Binding an exposed strand on a peptidase inhibitor

An exposed β-strand poses a problem for a binder. Its backbone offers hydrogen bonds to almost any strand that lines up with it, so recognition must come from the surrounding side chains. On this target, a peptidase inhibitor, those side chains make a mixed surface: broad tryptophan rings lie among lysines, arginines and an aspartate, whose charges are costly to remove from water.

The target sequence: MTITRKLAVLATGAVMTGGLLAGTAGAAEAAPSAASDCPSGWFCVWSGKNYTGRMQKVAGNNADLTQFVVFQGFKSWYNHGASCDYRWYDQTNYRGNTAVLKRGAKGTGDRVWFQKSNKWVNC

The starting design, a 92-residue minibinder: SVTFKLAGKTFTLNVKPKLTKKEALQLRSEIKKLGKAKGVSFNVFIMFIEQDGKYTALVFIIDKKSGKAAHFEVPVDNDDDYDFDDDDLDDQ

Folding the sequences together gives this model.
């Protein structure tokens, strides 16, 4: 409820360690290596184009990605998975339209995308 | 040219062998126009993908009525950073 709205405000000032609040704000925020912020073994999404903005990541299968706010509104992604391709679904529980994002591929788009579940495939 | 099937119909889109990113984004309205001409309403999404030094536009087409989708890829230039805002006129 109101707590989720306060989280957006919290990111601006209520965090106890300024480094975490700023995230990597002290570093070059729009640096070309923003995709490298995605750790090996993970699939990452960013709220902005070209791997900028807020980042969230997953490393396993998820029947319900709706609990991850950036997965519901992102413009760029990177499959930095160790060996597998990444299959997204537009509904929870592995239903709906689906496509595979190959290991090592990264993408940026013109519109906000979303994913509601995912599986690692072609391992 | 690219051919795709959706909503029980076949569509042909005249596409150069390689596009600029701007030209790829213009495919959104062209594909919607093709659908409308045959009575089909599409949502169209484009992602620019980089893998192994190759750049492609993934064009994802959804039939609004059935929710079924088709997609194709087109090679694109590795041109300058491009702001999509100018061509983001596709209302859902």
């Amino acid at each position: 409820m109101t707590i989720t709205r306060k989280l957006a405000v919290l990111a601006t000032g209520a965090v106890m360690t300024g480094g975490l609040l700023a995230g990597t704000a002290g570093a070059a925020e729009a640096a070309p290596s923003a995709a490298s912020d995605c750790p090996s073994g993970w699939f990452c999404v960013w709220s902005g184009k070209n791997y900028t903005g807020r980042m969230q990541k997953v490393a396993g299968n998820n029947a319900d990605l709706t609990q991850f706010v950036v997965f519901q509104g992102f413009k760029s992604w990177y499959n930095h998975g160790a060996s597998c391709d990444y299959r997204w679904y537009d509904q929870t529980n592995y239903r709906g339209n689906t496509a595979v994002l190959k290991r090592g591929a990264k993408g940026t788009g013109d519109r906000v995308w979303f994913q509601k579940s995912n599986k690692w495939v072609n391992c | 040219s690219v051919t795709f099937k959706l909503a029980g119909k076949t569509f042909t889109l005249n596409v150069k062998p390689k596009l600029t990113k701007k030209e790829a984004l213009q495919l959104r309205s062209e594909i919607k126009k093709l659908g409308k001409a045959k009575g089909v309403s599409f949502n169209v999404f484009i992602m620019f993908i980089e893998q192994d030094g190759k750049y492609t536009a993934l064009v994802f087409i959804i039939d609004k009525k059935s929710g079924k989708a088709a997609h194709f890829e087109v090679p694109v230039d590795n041109d300058d950073d491009y702001d999509f805002d100018d061509d983001d006129l596709d209302d859902q």

All structures and effects on binding described here were computed by prediction, and none was measured in a laboratory.

In the starting model, the binder's third strand paired with the target through backbone hydrogen bonds, from binder F48 to target T108 and from binder E50 to target K106. The binder's F45, M47, I49 and F60 covered the target's tryptophans, while its acidic tail lay near target K49 and R111. Each variant was made from the best design so far and compared with it, and swaps were carried forward only when the prediction improved.

With E50K, predicted binding was reduced. The binder's glutamate had rested against target K106 and formed a salt bridge with it, whereas the lysine kept only the backbone hydrogen bond. A positive side chain was probably a poor neighbour for the target's own lysine.

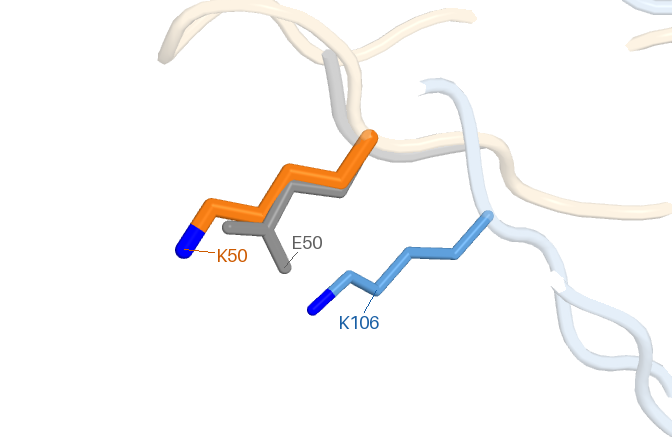
The E50K swap beside target K106, with the old side chain in gray, the new one in orange and the target residue in blue. Dashes in these pictures mark polar contacts in a single prediction; a bond that most other predictions lack is treated as absent in the text.

The pair E50M/D90K was expected to reduce affinity. Methionine preserved the backbone bond and the contact with target K106 but could not form the salt bridge. In the binder's tail, D90 had made a backbone hydrogen bond to target R111, and K90 found no lasting partner. Either loss could have mattered, and a new contact between binder M47 and target G107 did not compensate.

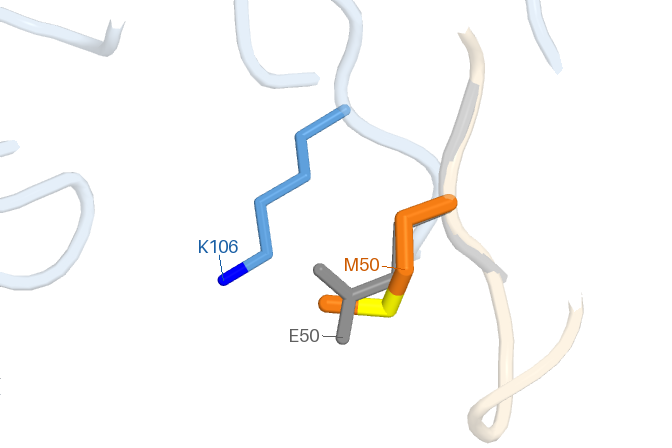
The E50M swap of E50M/D90K, shown with target K106.

When E50M was made alone, predicted affinity decreased, so the tail swap was not needed for a loss. Position 50 held target K106 only through the backbone, although binder H71 now reached target A99. A nonpolar side chain apparently suited the neighbourhood of this lysine less well than glutamate did.

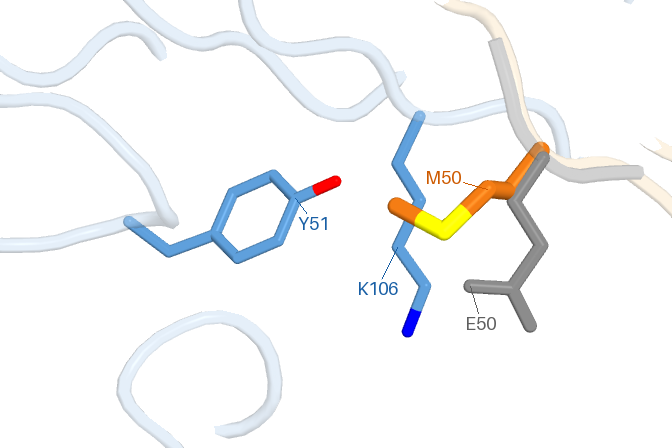
The E50M swap with target Y51 and K106.

I46R caused the modelled interface to deteriorate severely. The isoleucine, on the binder's third strand, had only grazed target G109, D110 and W113, and the arginine variant could not be placed on the target with confidence. Such light contacts hardly explained so large a loss. One possibility is that isoleucine supported the binder's own fold in a way that a long, charged side chain could not.

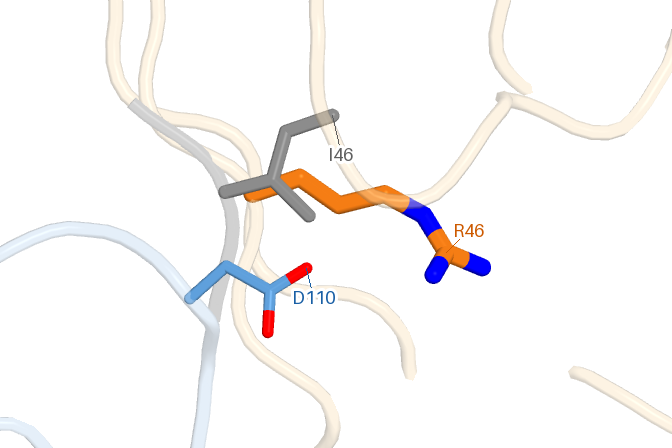
The I46R swap with target D110.

V40L/Y82F left predicted binding essentially unchanged. Both positions lay in binder loops, and neither engaged the target consistently before or after these conservative swaps.

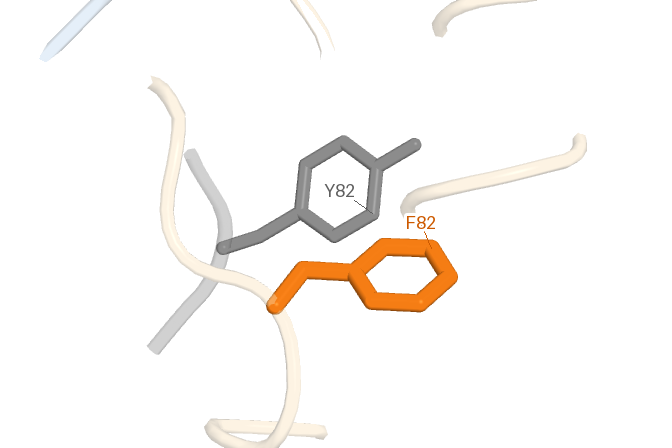
The Y82F swap, with no target residue near enough to be drawn.

With E50Q, predicted affinity stayed about level. Glutamine retained the backbone bond and still lay against target K106, replacing the salt bridge with a hydrogen bond. Set beside the lysine and methionine variants, this suggested that a neutral polar group could serve here as well as a negative charge.

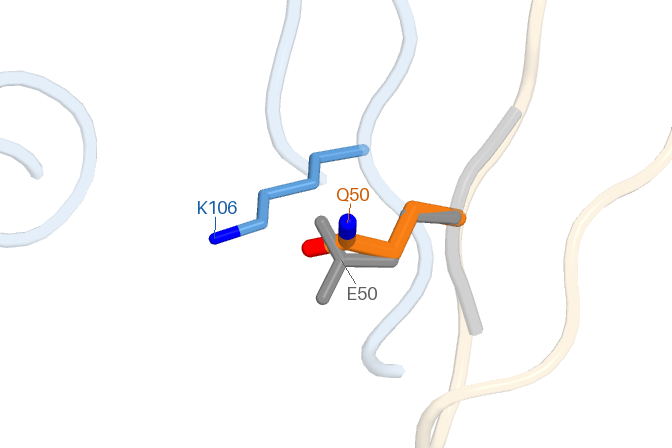
The E50Q swap with target K106.

F45M improved predicted binding, and this variant replaced the start as the best design so far. On the binder's third strand, phenylalanine had leaned against target R111 and W113. Methionine kept both partners while the binder shifted its position, bringing its M47 into contact with target K75. A slim, flexible chain may have fitted beside the arginine and tryptophan more easily than a rigid ring.

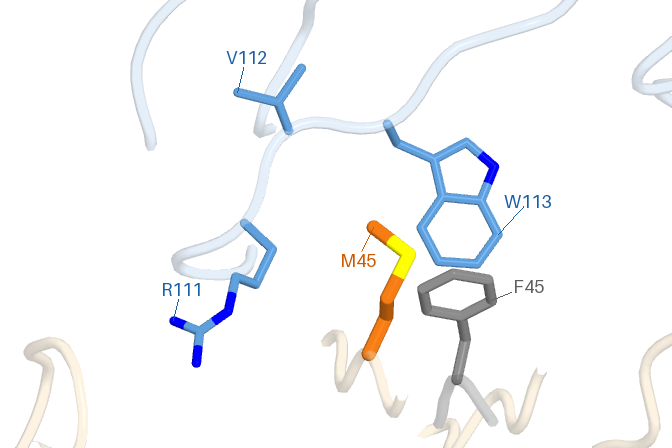
The F45M swap with target R111, V112 and W113.

Adding D80A made no appreciable difference to predicted affinity. Neither aspartate nor alanine at this binder loop position had a stable contact with the target. A salt bridge appeared between binder D86 and target R111, but brought no net benefit.

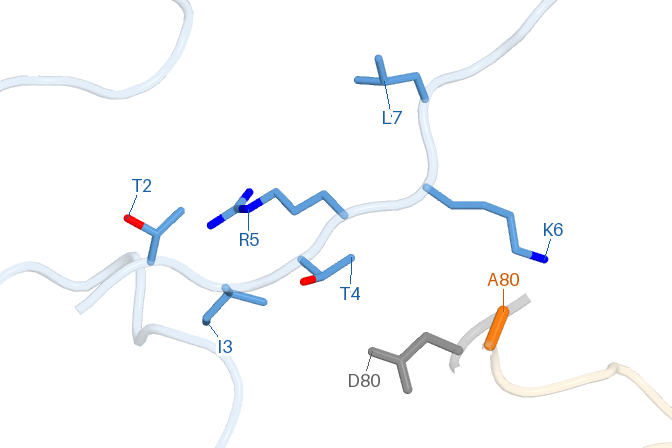
The D80A swap with target residues T2 through L7.

With A69Q, the modelled interface deteriorated. On the binder's fifth strand, alanine and glutamine alike touched target N97 and made a backbone hydrogen bond to it. The visible difference lay elsewhere, in the loss of the contact between binder M47 and target K75. The larger side chain may have disturbed how the binder sat, though its own contacts gave no explanation.

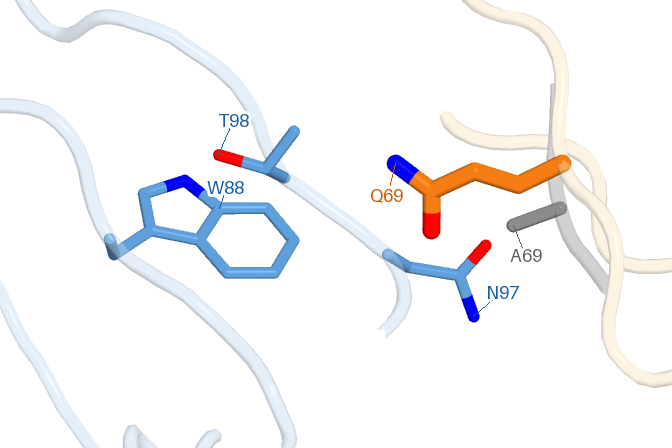
The A69Q swap with target W88, N97 and T98.

K22R/Q51N was expected to enhance affinity, and both swaps joined F45M in the best design so far. Position 22, in the binder's first helix, had no persistent target contact as either lysine or arginine. On the third strand, Q51 had touched target K102 and A105 and hydrogen-bonded to the backbone of target R103, while the shorter asparagine kept only A105. The binder shifted, its H71 met target A99, and its E50 lay less closely against target K106 while keeping the salt bridge. The new seating may account for the gain, but neither swap was tested alone, so neither could be given the credit.

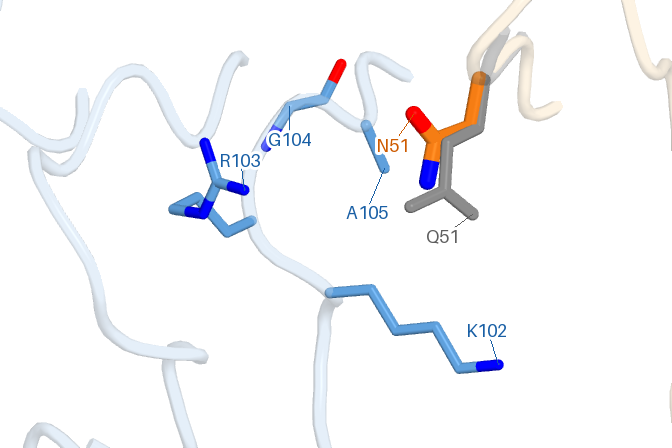
The Q51N swap with target K102, R103, G104 and A105.

After D86E, predicted binding was about the same. The aspartate in the binder's tail had formed a salt bridge with target R111, and the longer glutamate had no regular partner. That bridge seemed to contribute little, as is common for ion pairs exposed to water.

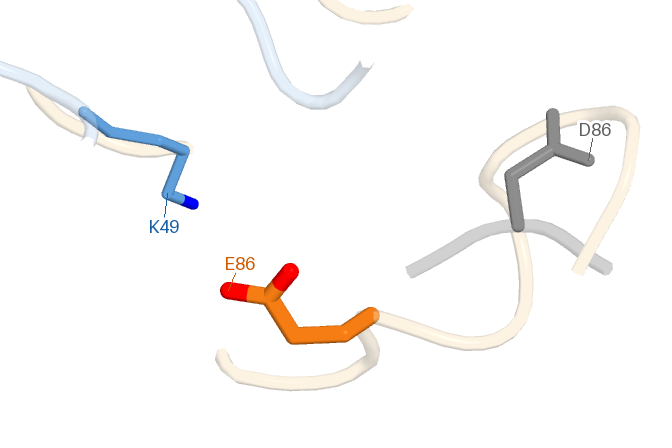
The D86E swap with target K49, the old binder superimposed on the new pose.

For F60I/G67A, predicted affinity decreased. From the binder's fourth strand, F60 had spanned target W88 and W113, but isoleucine reached only W113. Binder position 67 kept its backbone hydrogen bond to target N97. Elsewhere, binder M45 gained contact with target R111, binder R28 moved away from that like charge, and binder H71 lost target A99. Uncovering W88 was a plausible cause, although the added methyl group at position 67 could also have contributed.

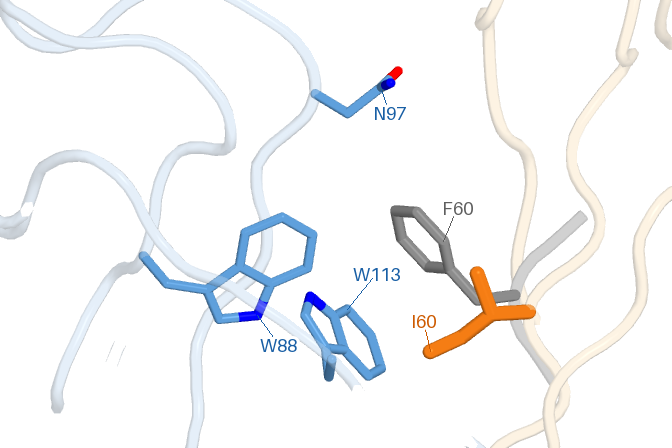
The F60I swap with target W88, N97 and W113.

F84W was predicted to leave affinity much as it was. In the binder's tail, phenylalanine had rested on target K49, whereas tryptophan lay along target T108, G109 and D110. The larger ring appeared to trade one resting place for another of similar value.

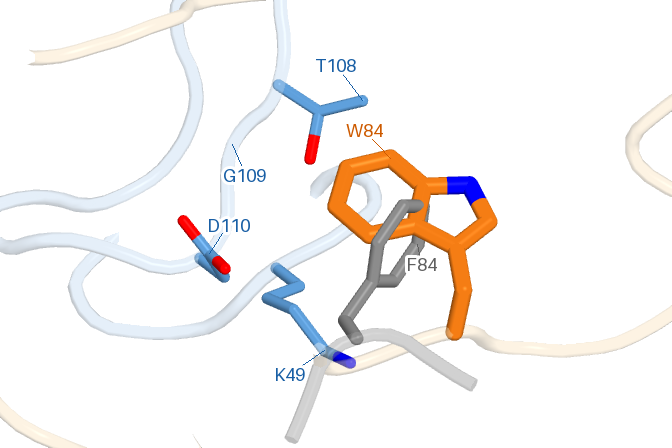
The F84W swap with target K49, T108, G109 and D110.

D91W reduced predicted binding. Neither residue at this position near the binder's C-terminus stayed in touch with the target, and the only other change was an added contact between binder F84 and target G109. The contacts did not explain the result.

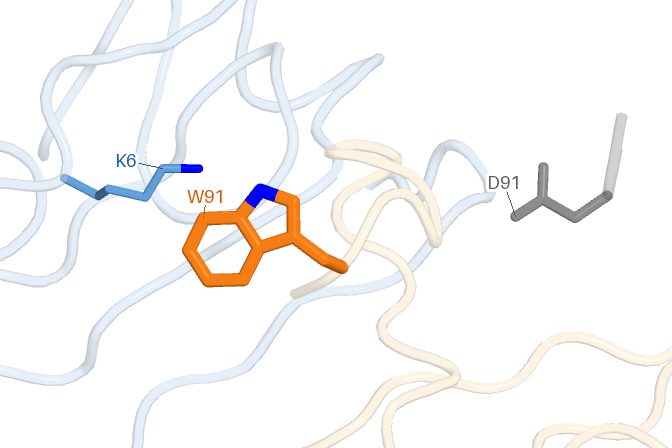
The D91W swap with target K6, the old binder superimposed on the new pose.

For M47S/E50T, predicted binding was roughly unchanged. Binder M47 had nestled among target K75, W77, T108 and W113, while serine only skimmed the surface around W77 and T108. Threonine kept the backbone bond to target K106 without the salt bridge. The binder also moved: its M45 met target D110 and F114, its I46 formed a new backbone hydrogen bond with D110, its R28 drew away from target R111, and its F60 left W113. The extended strand pairing and eased repulsion may have offset the lost contacts, so neither swap could be assumed harmless on its own.

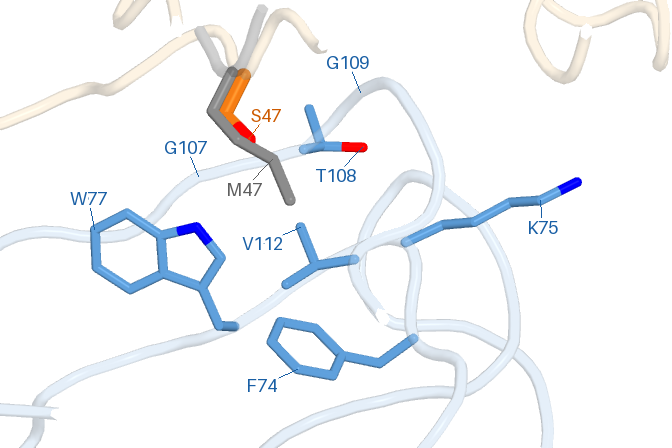
The M47S swap with target F74, K75, W77, G107, T108, G109 and V112.

F60L/K68I was expected to reduce affinity. Like isoleucine before it, leucine at binder position 60 kept target W113 but lost W88. Position 68 only brushed target N97 as either lysine or isoleucine, and closer contact between binder E50 and target K106 did not make up the difference. Both variants lacking F60 carried a second swap, but together they suggested that the aromatic ring bridged the two tryptophans better than a smaller branched chain.

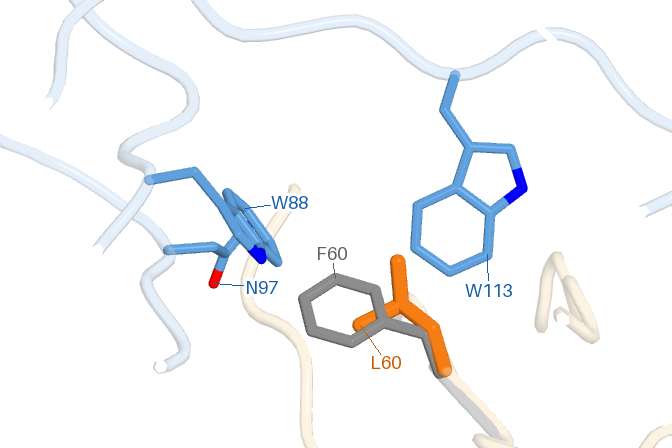
The F60L swap with target W88, N97 and W113.

N51R had little effect on predicted affinity. Where asparagine had touched only target A105, arginine also lay against target K102 and hydrogen-bonded to the backbone of target R103, and binder D83 gained a salt bridge with target K49. Repulsion between the arginine and K102 may have cancelled these additions. A short side chain was evidently not required at position 51.

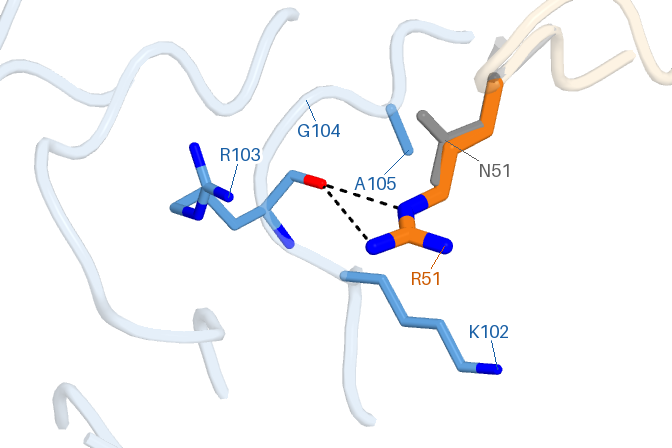
The N51R swap with target K102, R103, G104 and A105.

With M45E/F84Y, predicted affinity held steady. Glutamate kept methionine's contact with target W113 and also lay against target R111, forming a salt bridge with it. In the binder's tail, tyrosine gave up the contact that phenylalanine had made with target K49. A gain and a loss may have balanced, or both may have been small. Either way, position 45 seemed to accept a second flexible side chain, even a charged one.

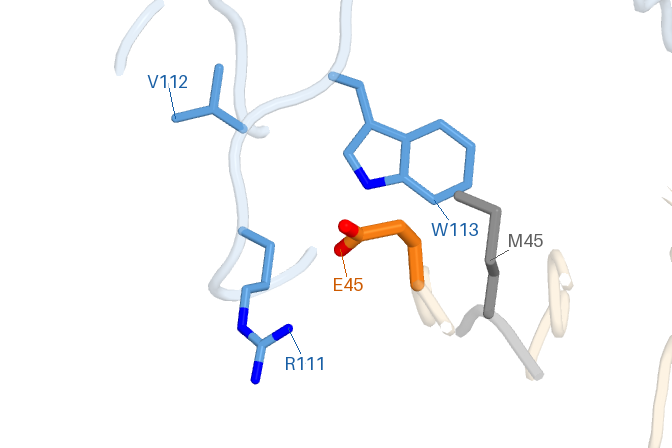
The M45E swap with target R111, V112 and W113.

After E50Y/L89Y, the modelled interface deteriorated. Tyrosine at binder position 50 rested against target K106 and kept the backbone bond, but the salt bridge was gone. Binder L89 had lightly touched target R111 and V112, whereas Y89 had no settled partner. The binder shifted, and its F84 reached target T108. The loss of a polar partner for K106 recalled E50M, although the tail swap could have shared the blame.

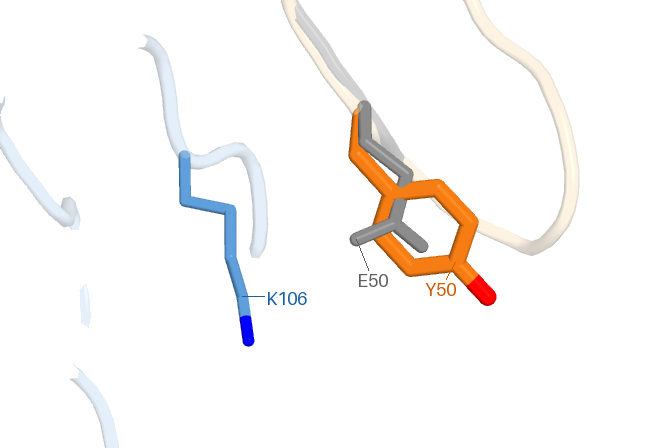
The E50Y swap with target K106.

The best design overall carried K22R/F45M/Q51N. Its predicted binding was greatly improved over the start, and its interface was modelled with confidence.

The final sequence: SVTFKLAGKTFTLNVKPKLTKREALQLRSEIKKLGKAKGVSFNVMIMFIENDGKYTALVFIIDKKSGKAAHFEVPVDNDDDYDFDDDDLDDQ

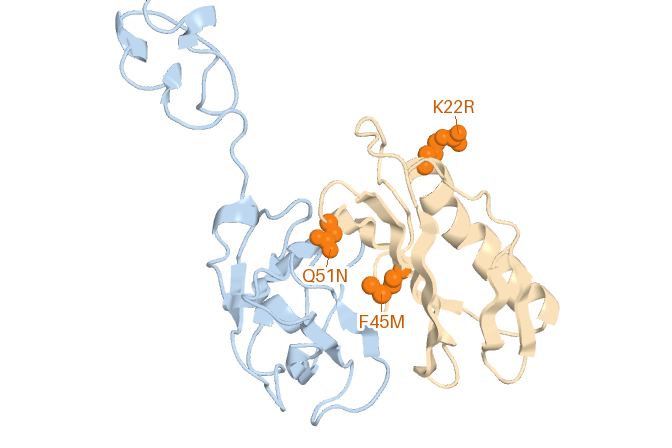
The whole final complex, with the target in pale blue, the binder in pale orange and the side chains that differ from the start as orange spheres.

The predictions favored a binder that paired its backbone at F48 and E50 with target T108 and K106, and covered target W77, W88 and W113 with M45, M47, I49 and F60. Position 45 did better with flexible methionine than with phenylalanine, while position 60 appeared to need its aromatic ring. Position 50 was best served by glutamate or glutamine, either of which could bond with target K106; threonine was tolerated alongside M47S, in a shifted pose. Asparagine and arginine fared alike at position 51, and the tail accepted several aromatic rings at position 84. The models argued against lysine or methionine at position 50, against replacing the small A69 beside target N97 with glutamine, against tryptophan in place of D91 and, most strongly, against arginine in place of I46.